Reshaping a nanobody against a DUF4157 protein

The surface this nanobody covered was built mostly from helices and loops, with acidic and basic side chains scattered among several tyrosines. It belonged to a DUF4157 domain-containing protein from Prevotellaceae, and the sequence used may be just one domain of that protein. All structures and binding outcomes here were computed, and none was backed by experiment.

Target: MIILRTKWFPKKKYIAFAFFYFIFVRHGTKLTENVIRHETIHWRQEVELLFIFNYLLYSLEYLIRIIAECRKGGRLWPTRKMVDAAYRNISFEREAYRNEYNKNYLKTRRPYSWIKYIRKK

Starting nanobody: QVQLQESGGGLVQAGGSLRLSCKASGIDVEDYEMTWYRQAPGKERELVALIQWDGSTYTVDSVKGRFTISRDNVQNTVYLEMNNLKPEDTAVYYCNAKKYPYSPQYWGQGTQVTVSS

In silico complex, binder last:
Amino acid sequence: MIILRTKWFPKKKYIAFAFFYFIFVRHGTKLTENVIRHETIHWRQEVELLFIFNYLLYSLEYLIRIIAECRKGGRLWPTRKMVDAAYRNISFEREAYRNEYNKNYLKTRRPYSWIKYIRKK
Amino acid sequence: QVQLQESGGGLVQAGGSLRLSCKASGIDVEDYEMTWYRQAPGKERELVALIQWDGSTYTVDSVKGRFTISRDNVQNTVYLEMNNLKPEDTAVYYCNAKKYPYSPQYWGQGTQVTVSS
Repeated sequence: MIILRTKWFPKKKYIAFAFFYFIFVRHGTKLTENVIRHETIHWRQEVELLFIFNYLLYSLEYLIRIIAECRKGGRLWPTRKMVDAAYRNISFEREAYRNEYNKNYLKTRRPYSWIKYIRKK
Repeated sequence: QVQLQESGGGLVQAGGSLRLSCKASGIDVEDYEMTWYRQAPGKERELVALIQWDGSTYTVDSVKGRFTISRDNVQNTVYLEMNNLKPEDTAVYYCNAKKYPYSPQYWGQGTQVTVSS
């Protein structure tokens, strides 16, 4: 995985953009080691799921967790808090956040480690 | 309006213990990554410990085993339990809250911890 910084890409609305082997970061964005590790964990998830299946599973899990939040709150439409809660509980995100401060995580990570985070514990 | 109020600092002998508190208003601490930083005179502010919304914690190696971060969601307060204090732990300790990278951060005013030899 290679991190590229550019003034011209990603365009306008995006600060960073992952594509295959690259993470594109808008020039002037400060990256700390934990943020880089967080995005690298996502890249590993993408590679092991052939990118497209990661995106599909991510989107499906996100939708399922939003619906679950709405059912808990007795609402038909999600609030911003419900969307945030759903996001934080996506298994891919939970793996990344839980391990972003572990300097050795990427060296010892086994493929499909995100599966351990599907259930909230 | 978001406010973070630190308390529990003071003067303590080396080997002693202190418990810092960070009481929040305007946010729910369980929705934020809550972090303790410290800044010694003439040094840059450094991360000490943090607790994420799911309760997972991280503590820097220099204080690992001596400092423990915890959270009370009912009282909306984050704690830093500091044991076996050393003179090098002397600093102003700051509470910080943020949701995500690049999100706005909230800071307390700090509480002084002084460890005498």

Residues are numbered sequentially along each chain, without an antibody numbering scheme. Every substitution was in the binder. At each step, a script altered the best design so far, called the reference, and the variant was compared with it.

In step 1, L50I was predicted to preserve affinity. The binder's L50, in CDR2, lay against target Y101, and isoleucine, a hydrophobe of the same size, did likewise. Binder Q52 stopped packing against target Y97, at no apparent cost. The starting design remained the reference.

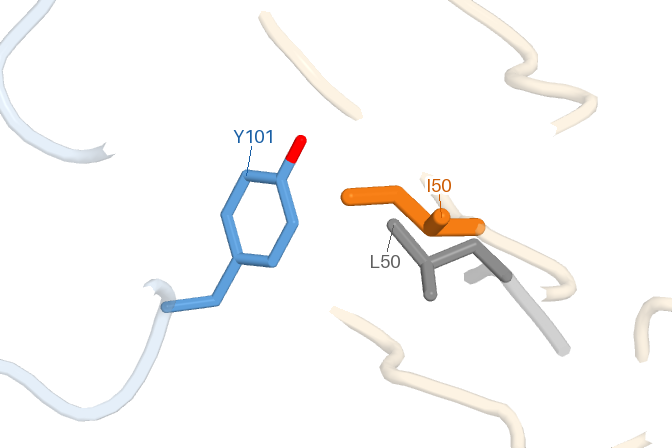
L50I beside target Y101, with the old side chain gray, the new one orange and target residues blue, as in all the close-ups. Here and below, any dashes link polar atoms that lie close in one sampled model; the description keeps to bonds found in a majority of the models.

In step 2, predicted binding strength for Y58R was level with the reference. This CDR2 tyrosine also leaned on target Y101, and arginine maintained the contact, perhaps because its long stem and flat tip can lie along a ring. The substitution was not kept.

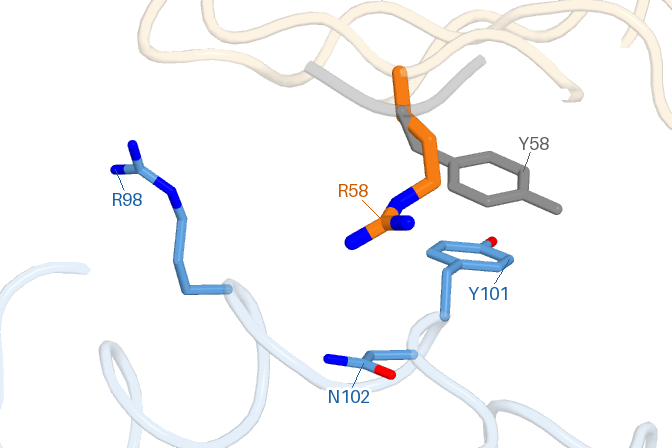
Y58R with target R98, Y101 and N102.

In step 3, D28A and L50G together were predicted to disfavor complex formation. Binder D28, in CDR1, had formed a salt bridge with target K81, and binder L50 had covered target Y101. Alanine has no charge and glycine no side chain, so either loss could have mattered. The variant could not be placed reliably on the target and was dropped.

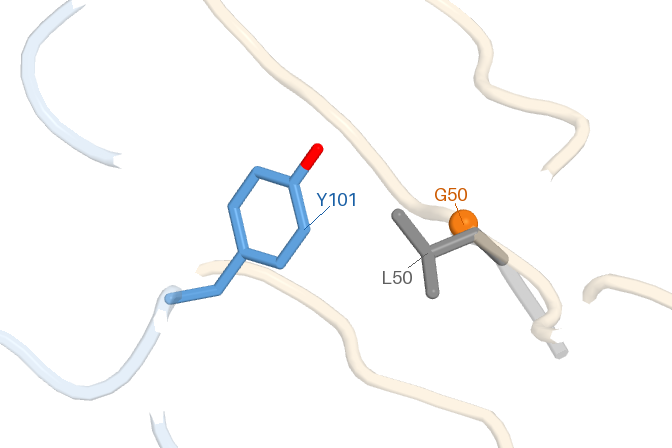
L50G next to target Y101.

In step 4, Y100G was computed to be neutral for binding. The CDR3 tyrosine had rested on target Y87 and R88, whereas glycine only grazed target Y97, and binder D31 lost its backbone hydrogen bond to target R88. New contacts may have compensated: binder E30 paired with target K81, and binder Y102 settled against target F17 and E39. The reference stayed the same.

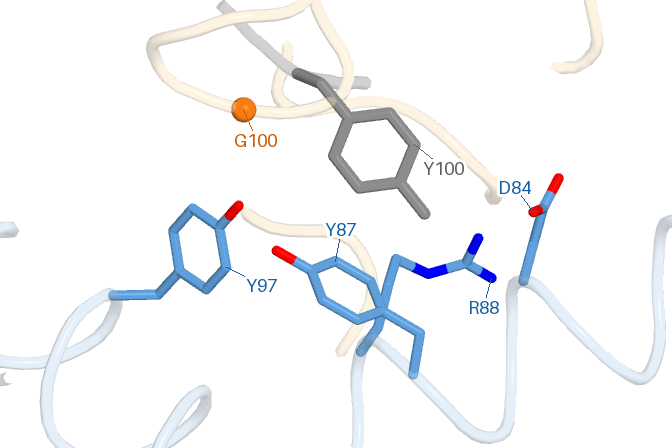
Y100G with target D84, Y87, R88 and Y97.

In step 5, modeling suggested that W53K with Y102E loosened binding sharply. Binder W53, in CDR2, had packed against target R88 and Y97, while binder Y102, in CDR3, had only brushed target V35. Replacing a broad ring with a positive charge beside an arginine looked unfavorable, but no trustworthy pose emerged and the two effects could not be separated. The pair was discarded.

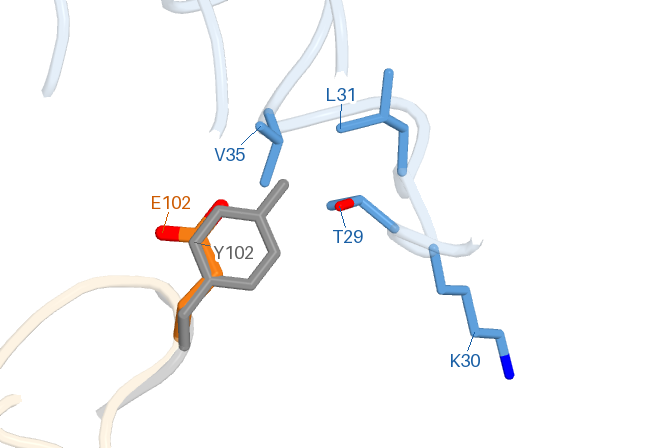
Y102E, laid onto the earlier design's pose, with target T29, K30, L31 and V35.

In step 6, Q52R raised predicted affinity above the reference. The CDR2 glutamine had packed against target Y97 and hydrogen-bonded to its backbone. Arginine did both and added a salt bridge with target E100, while binder Y100 gained a hydrogen bond to target R88. The positive charge probably suited this spot, since target E100 also sat close to the binder's acidic E33. This variant became the reference.

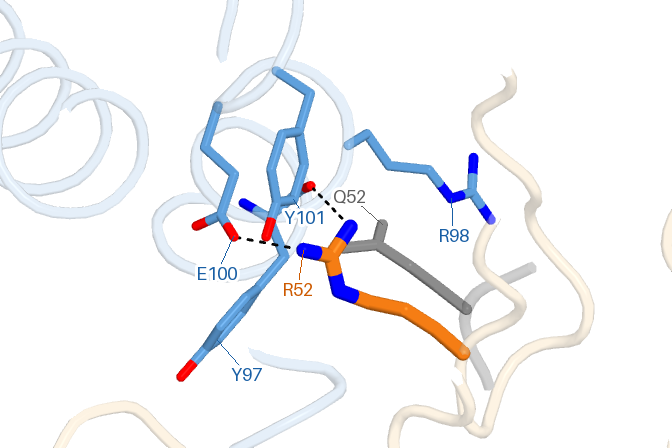
Q52R among target Y97, R98, E100 and Y101.

In step 7, R52E was predicted to lower affinity greatly. Arginine had engaged both target Y97 and E100, and the glutamate variant had no dependable pose. Reversing the charge presumably turned attraction to target E100 into repulsion, so R52 stayed.

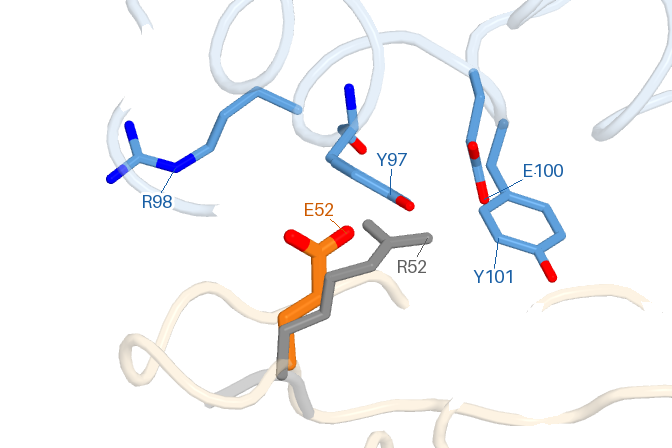
R52E, laid onto the earlier design's pose, with target Y97, R98, E100 and Y101.

In step 8, predicted binding strength for W53M fell below the reference. Tryptophan had spanned target R88 and Y97, but methionine reached only R88. Binder R52 lost its salt bridge and ended up near the like-charged target R98, and binder D31 and Y100 lost hydrogen bonds to target R88. New CDR1 contacts with target K81 did not make up for this. The wide ring seemed to steady its neighbors, and it was retained.

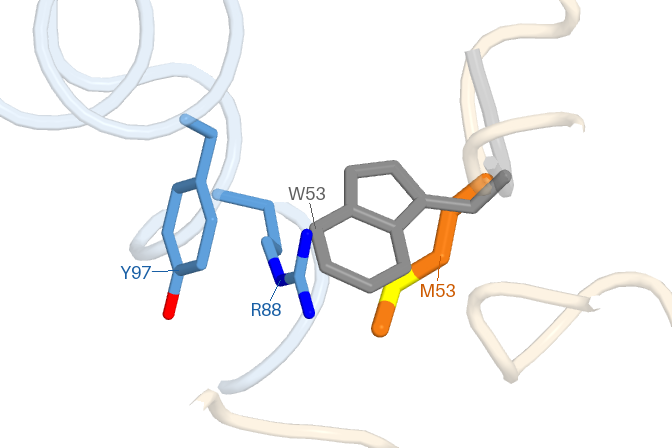
W53M with target R88 and Y97.

In step 9, D31Y was expected to make complex formation less favorable. In the reference, this CDR1 aspartate formed a salt bridge with target K81 and a backbone hydrogen bond to target R88. Tyrosine kept the backbone bond but merely packed against the lysine. Binder P101 gained contact with target Y97, while binder Y100 lost its bond to target R88. An acid probably fit this basic patch better, and D31 remained.

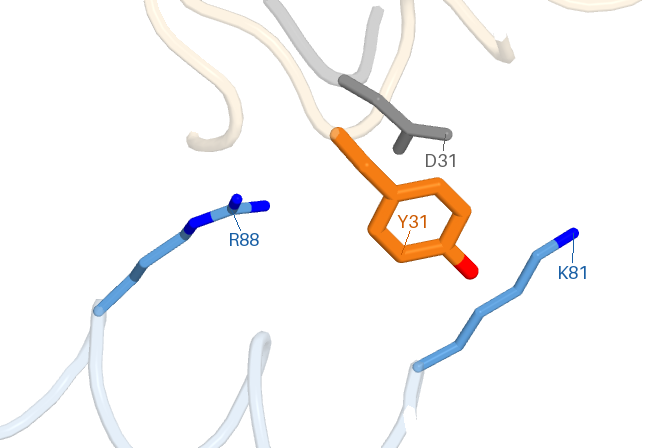
D31Y with target K81 and R88.

In step 10, R52W combined with Y100D was predicted to hurt binding. Tryptophan lay against target Y97 and R98 but lacked arginine's backbone bond to Y97 and its salt bridge to target E100. Aspartate barely reached target Y97, giving up tyrosine's packing on target Y87 and R88 and its hydrogen bonds to target D84 and R88. Binder Y58 also left target Y101. Polar contacts appeared elsewhere, including binder D54 with target R94, but the pair was rejected, with neither substitution singled out as the cause.

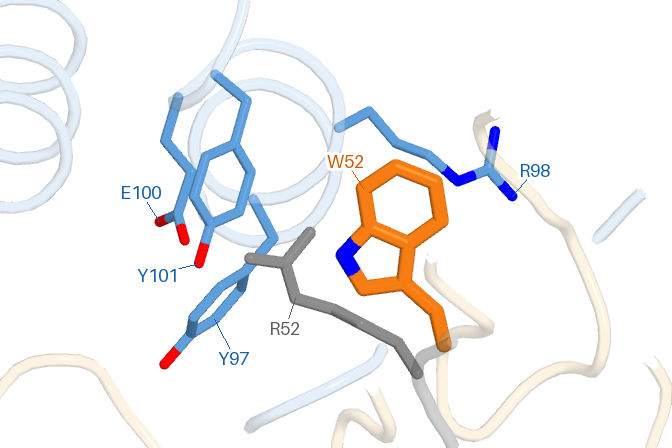
R52W with target Y97, R98, E100 and Y101.

In step 11, the modeled complex suggested that Y58G loosened binding. Tyrosine had packed on target Y101, whereas glycine held no lasting contact. The salt bridge from binder R52 and the bond from binder Y100 to target R88 also disappeared, although binder K98 and P101 found new partners. Since arginine had been tolerated here, the position seemed to need a substantial side chain, aromatic or not. Y58 was kept.

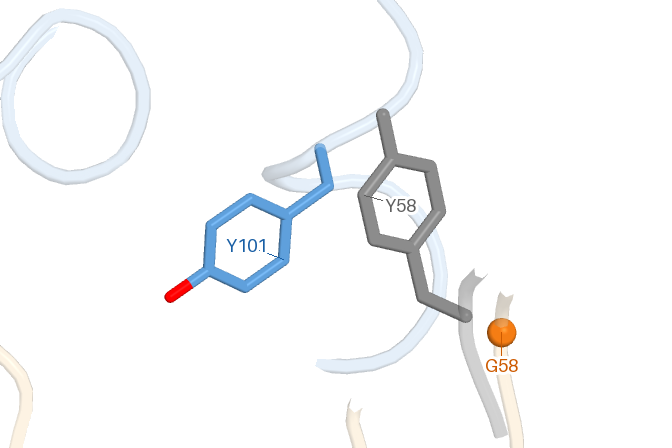
Y58G next to target Y101.

In step 12, L50Y lowered predicted affinity relative to the reference. Like leucine, tyrosine packed against target Y101, but the contacts of CDR3 changed. Binder P101 met target H38 and Y97, binder Y102 made a backbone hydrogen bond with target I15, and binder Y100 lost its bond to target R88. The larger ring may have nudged the binder, though these contacts did not clearly explain the decline. Leucine stayed.

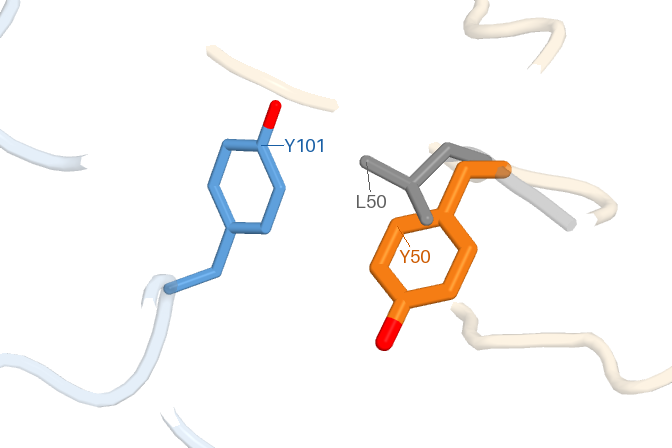
L50Y next to target Y101.

In step 13, L50I, now tried alongside R52, was predicted to lower affinity. Isoleucine again touched target Y101, and binder P101 gained target Y97, but binder R52 lost its salt bridge to target E100 and binder Y100 its bond to target R88. Both times, isoleucine had disturbed a contact made by binder position 52, and arginine perhaps had more to lose than glutamine. The swap, neutral in the starting design, was again left behind.

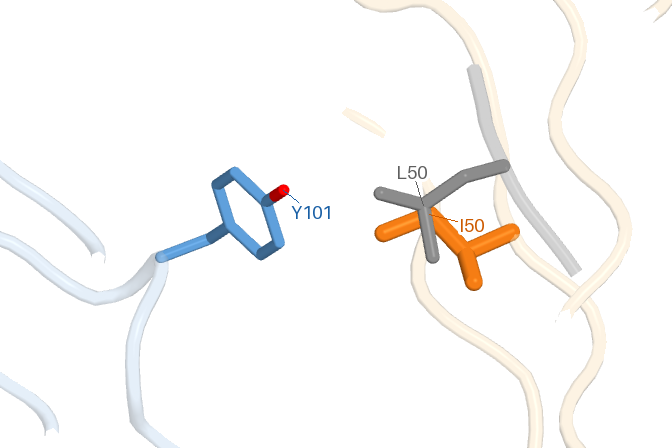
L50I with target Y101.

In step 14, predicted binding strength for D54A with Y58R was far below the reference. Binder D54, in CDR2, had formed a salt bridge with target R98, and binder Y58 had lain on target Y101. The variant gave no reliable pose and was set aside. The earlier tolerance of Y58R cast suspicion on the lost acid, but that test predated R52, and the combined shift toward positive charge near target R98 could also have been responsible.

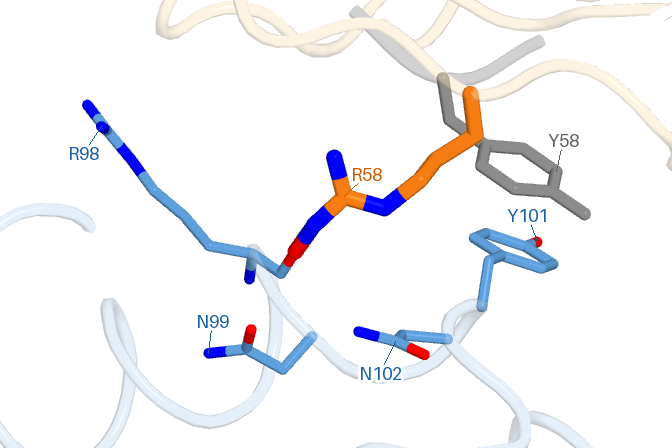
Y58R with target R98, N99, Y101 and N102.

In step 15, P101H was predicted to favor complex formation. The binder's CDR3 proline had packed only against target V35. Histidine held that contact, extended to target H38 and Y97, and hydrogen-bonded to target E100. A flat ring with polar nitrogens plausibly suited this mix of greasy, aromatic and acidic neighbors. Binder Y100 lost its bond to target R88, so that bond was evidently dispensable. The variant became the reference, carrying R52 and H101.

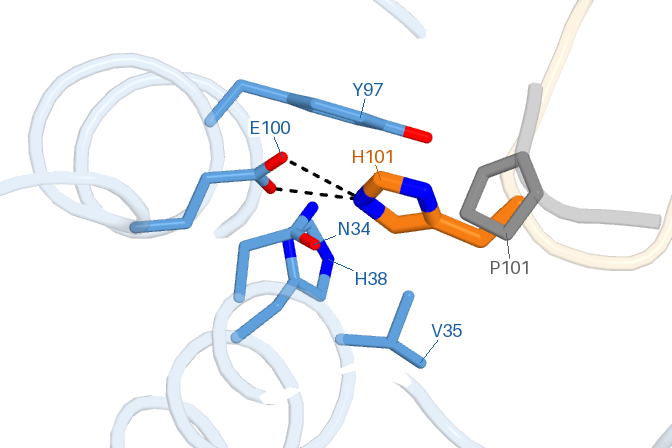
P101H among target N34, V35, H38, Y97 and E100.

In step 16, R52Q with Y100G was computed to hurt binding. Glutamine preserved the contacts with target Y97 but not the salt bridge to target E100. Glycine gave up tyrosine's hydrogen bond to target D84 and its packing on target Y87 and R88. Binder S56 gained contact with target R98, while binder D31 lost its backbone bond to target R88 and binder Y102 left target V35. Steps 4 and 6 pointed to the missing arginine as the likelier cause, though in a different background. Neither substitution was kept.

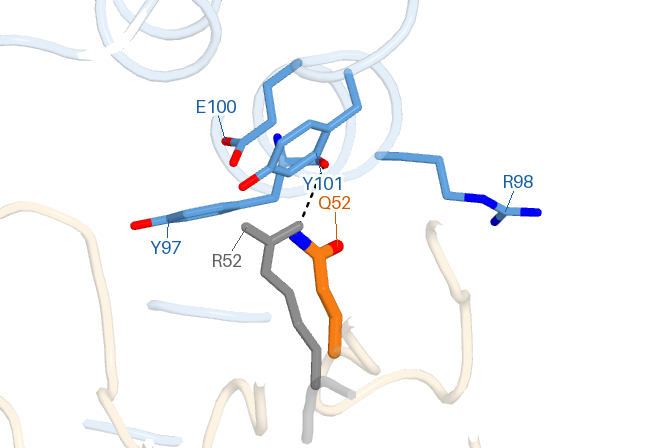
R52Q with target Y97, R98, E100 and Y101.

In step 17, modeling suggested that S56Y with Y100F tightened binding. Binder S56, in CDR2, had made no stable contact in the reference, whereas tyrosine packed against target R98, an arrangement that often suits a ring and an arginine. Phenylalanine gave up the hydrogen bond to target D84 and the contact with target R88, packing instead on target D84 and Y87. Binder H101 also gained a backbone hydrogen bond to target Y97. Neither substitution was tested alone, so they shared the credit, and both were kept.

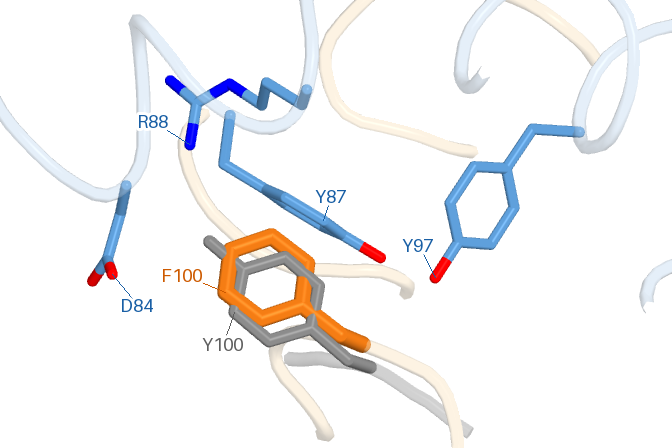
Y100F with target D84, Y87, R88 and Y97.

That variant was the best overall. It carried Q52R, S56Y, Y100F and P101H, had a confidently modeled interface, and was predicted to bind far better than the starting nanobody.

Final nanobody: QVQLQESGGGLVQAGGSLRLSCKASGIDVEDYEMTWYRQAPGKERELVALIRWDGYTYTVDSVKGRFTISRDNVQNTVYLEMNNLKPEDTAVYYCNAKKFHYSPQYWGQGTQVTVSS

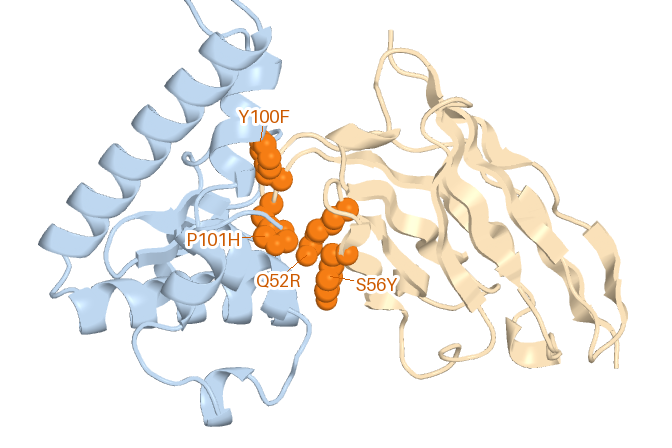
The whole final complex, with the target pale blue, the binder pale orange and the side chains that differ from the start as orange spheres.

The predictions favored a binder anchored on target Y97 and E100. Arginine at binder position 52 and histidine at 101 each packed against that tyrosine while making a polar contact with the glutamate. Around them, the favored binder side chains were tryptophan at 53 across target R88 and Y97, and leucine at 50 with a large residue at 58 against target Y101. Tyrosine at binder 56 and phenylalanine at 100 were favored as a pair, although position 100 had tolerated glycine early on.

The best model also matched the surrounding charges, with binder D31 facing target K81 and R88, binder D28 facing target K81, binder D54 facing target R98, and binder K99 facing target D84. Of these binder residues, only D31 was tested alone. Above all, the predictions argued against an acid at binder position 52. They also disfavored shrinking binder W53, stripping the side chain from 58, removing the binder's acids opposite basic target residues, and assuming that a conservative swap at 50 would stay harmless once a neighbor had changed.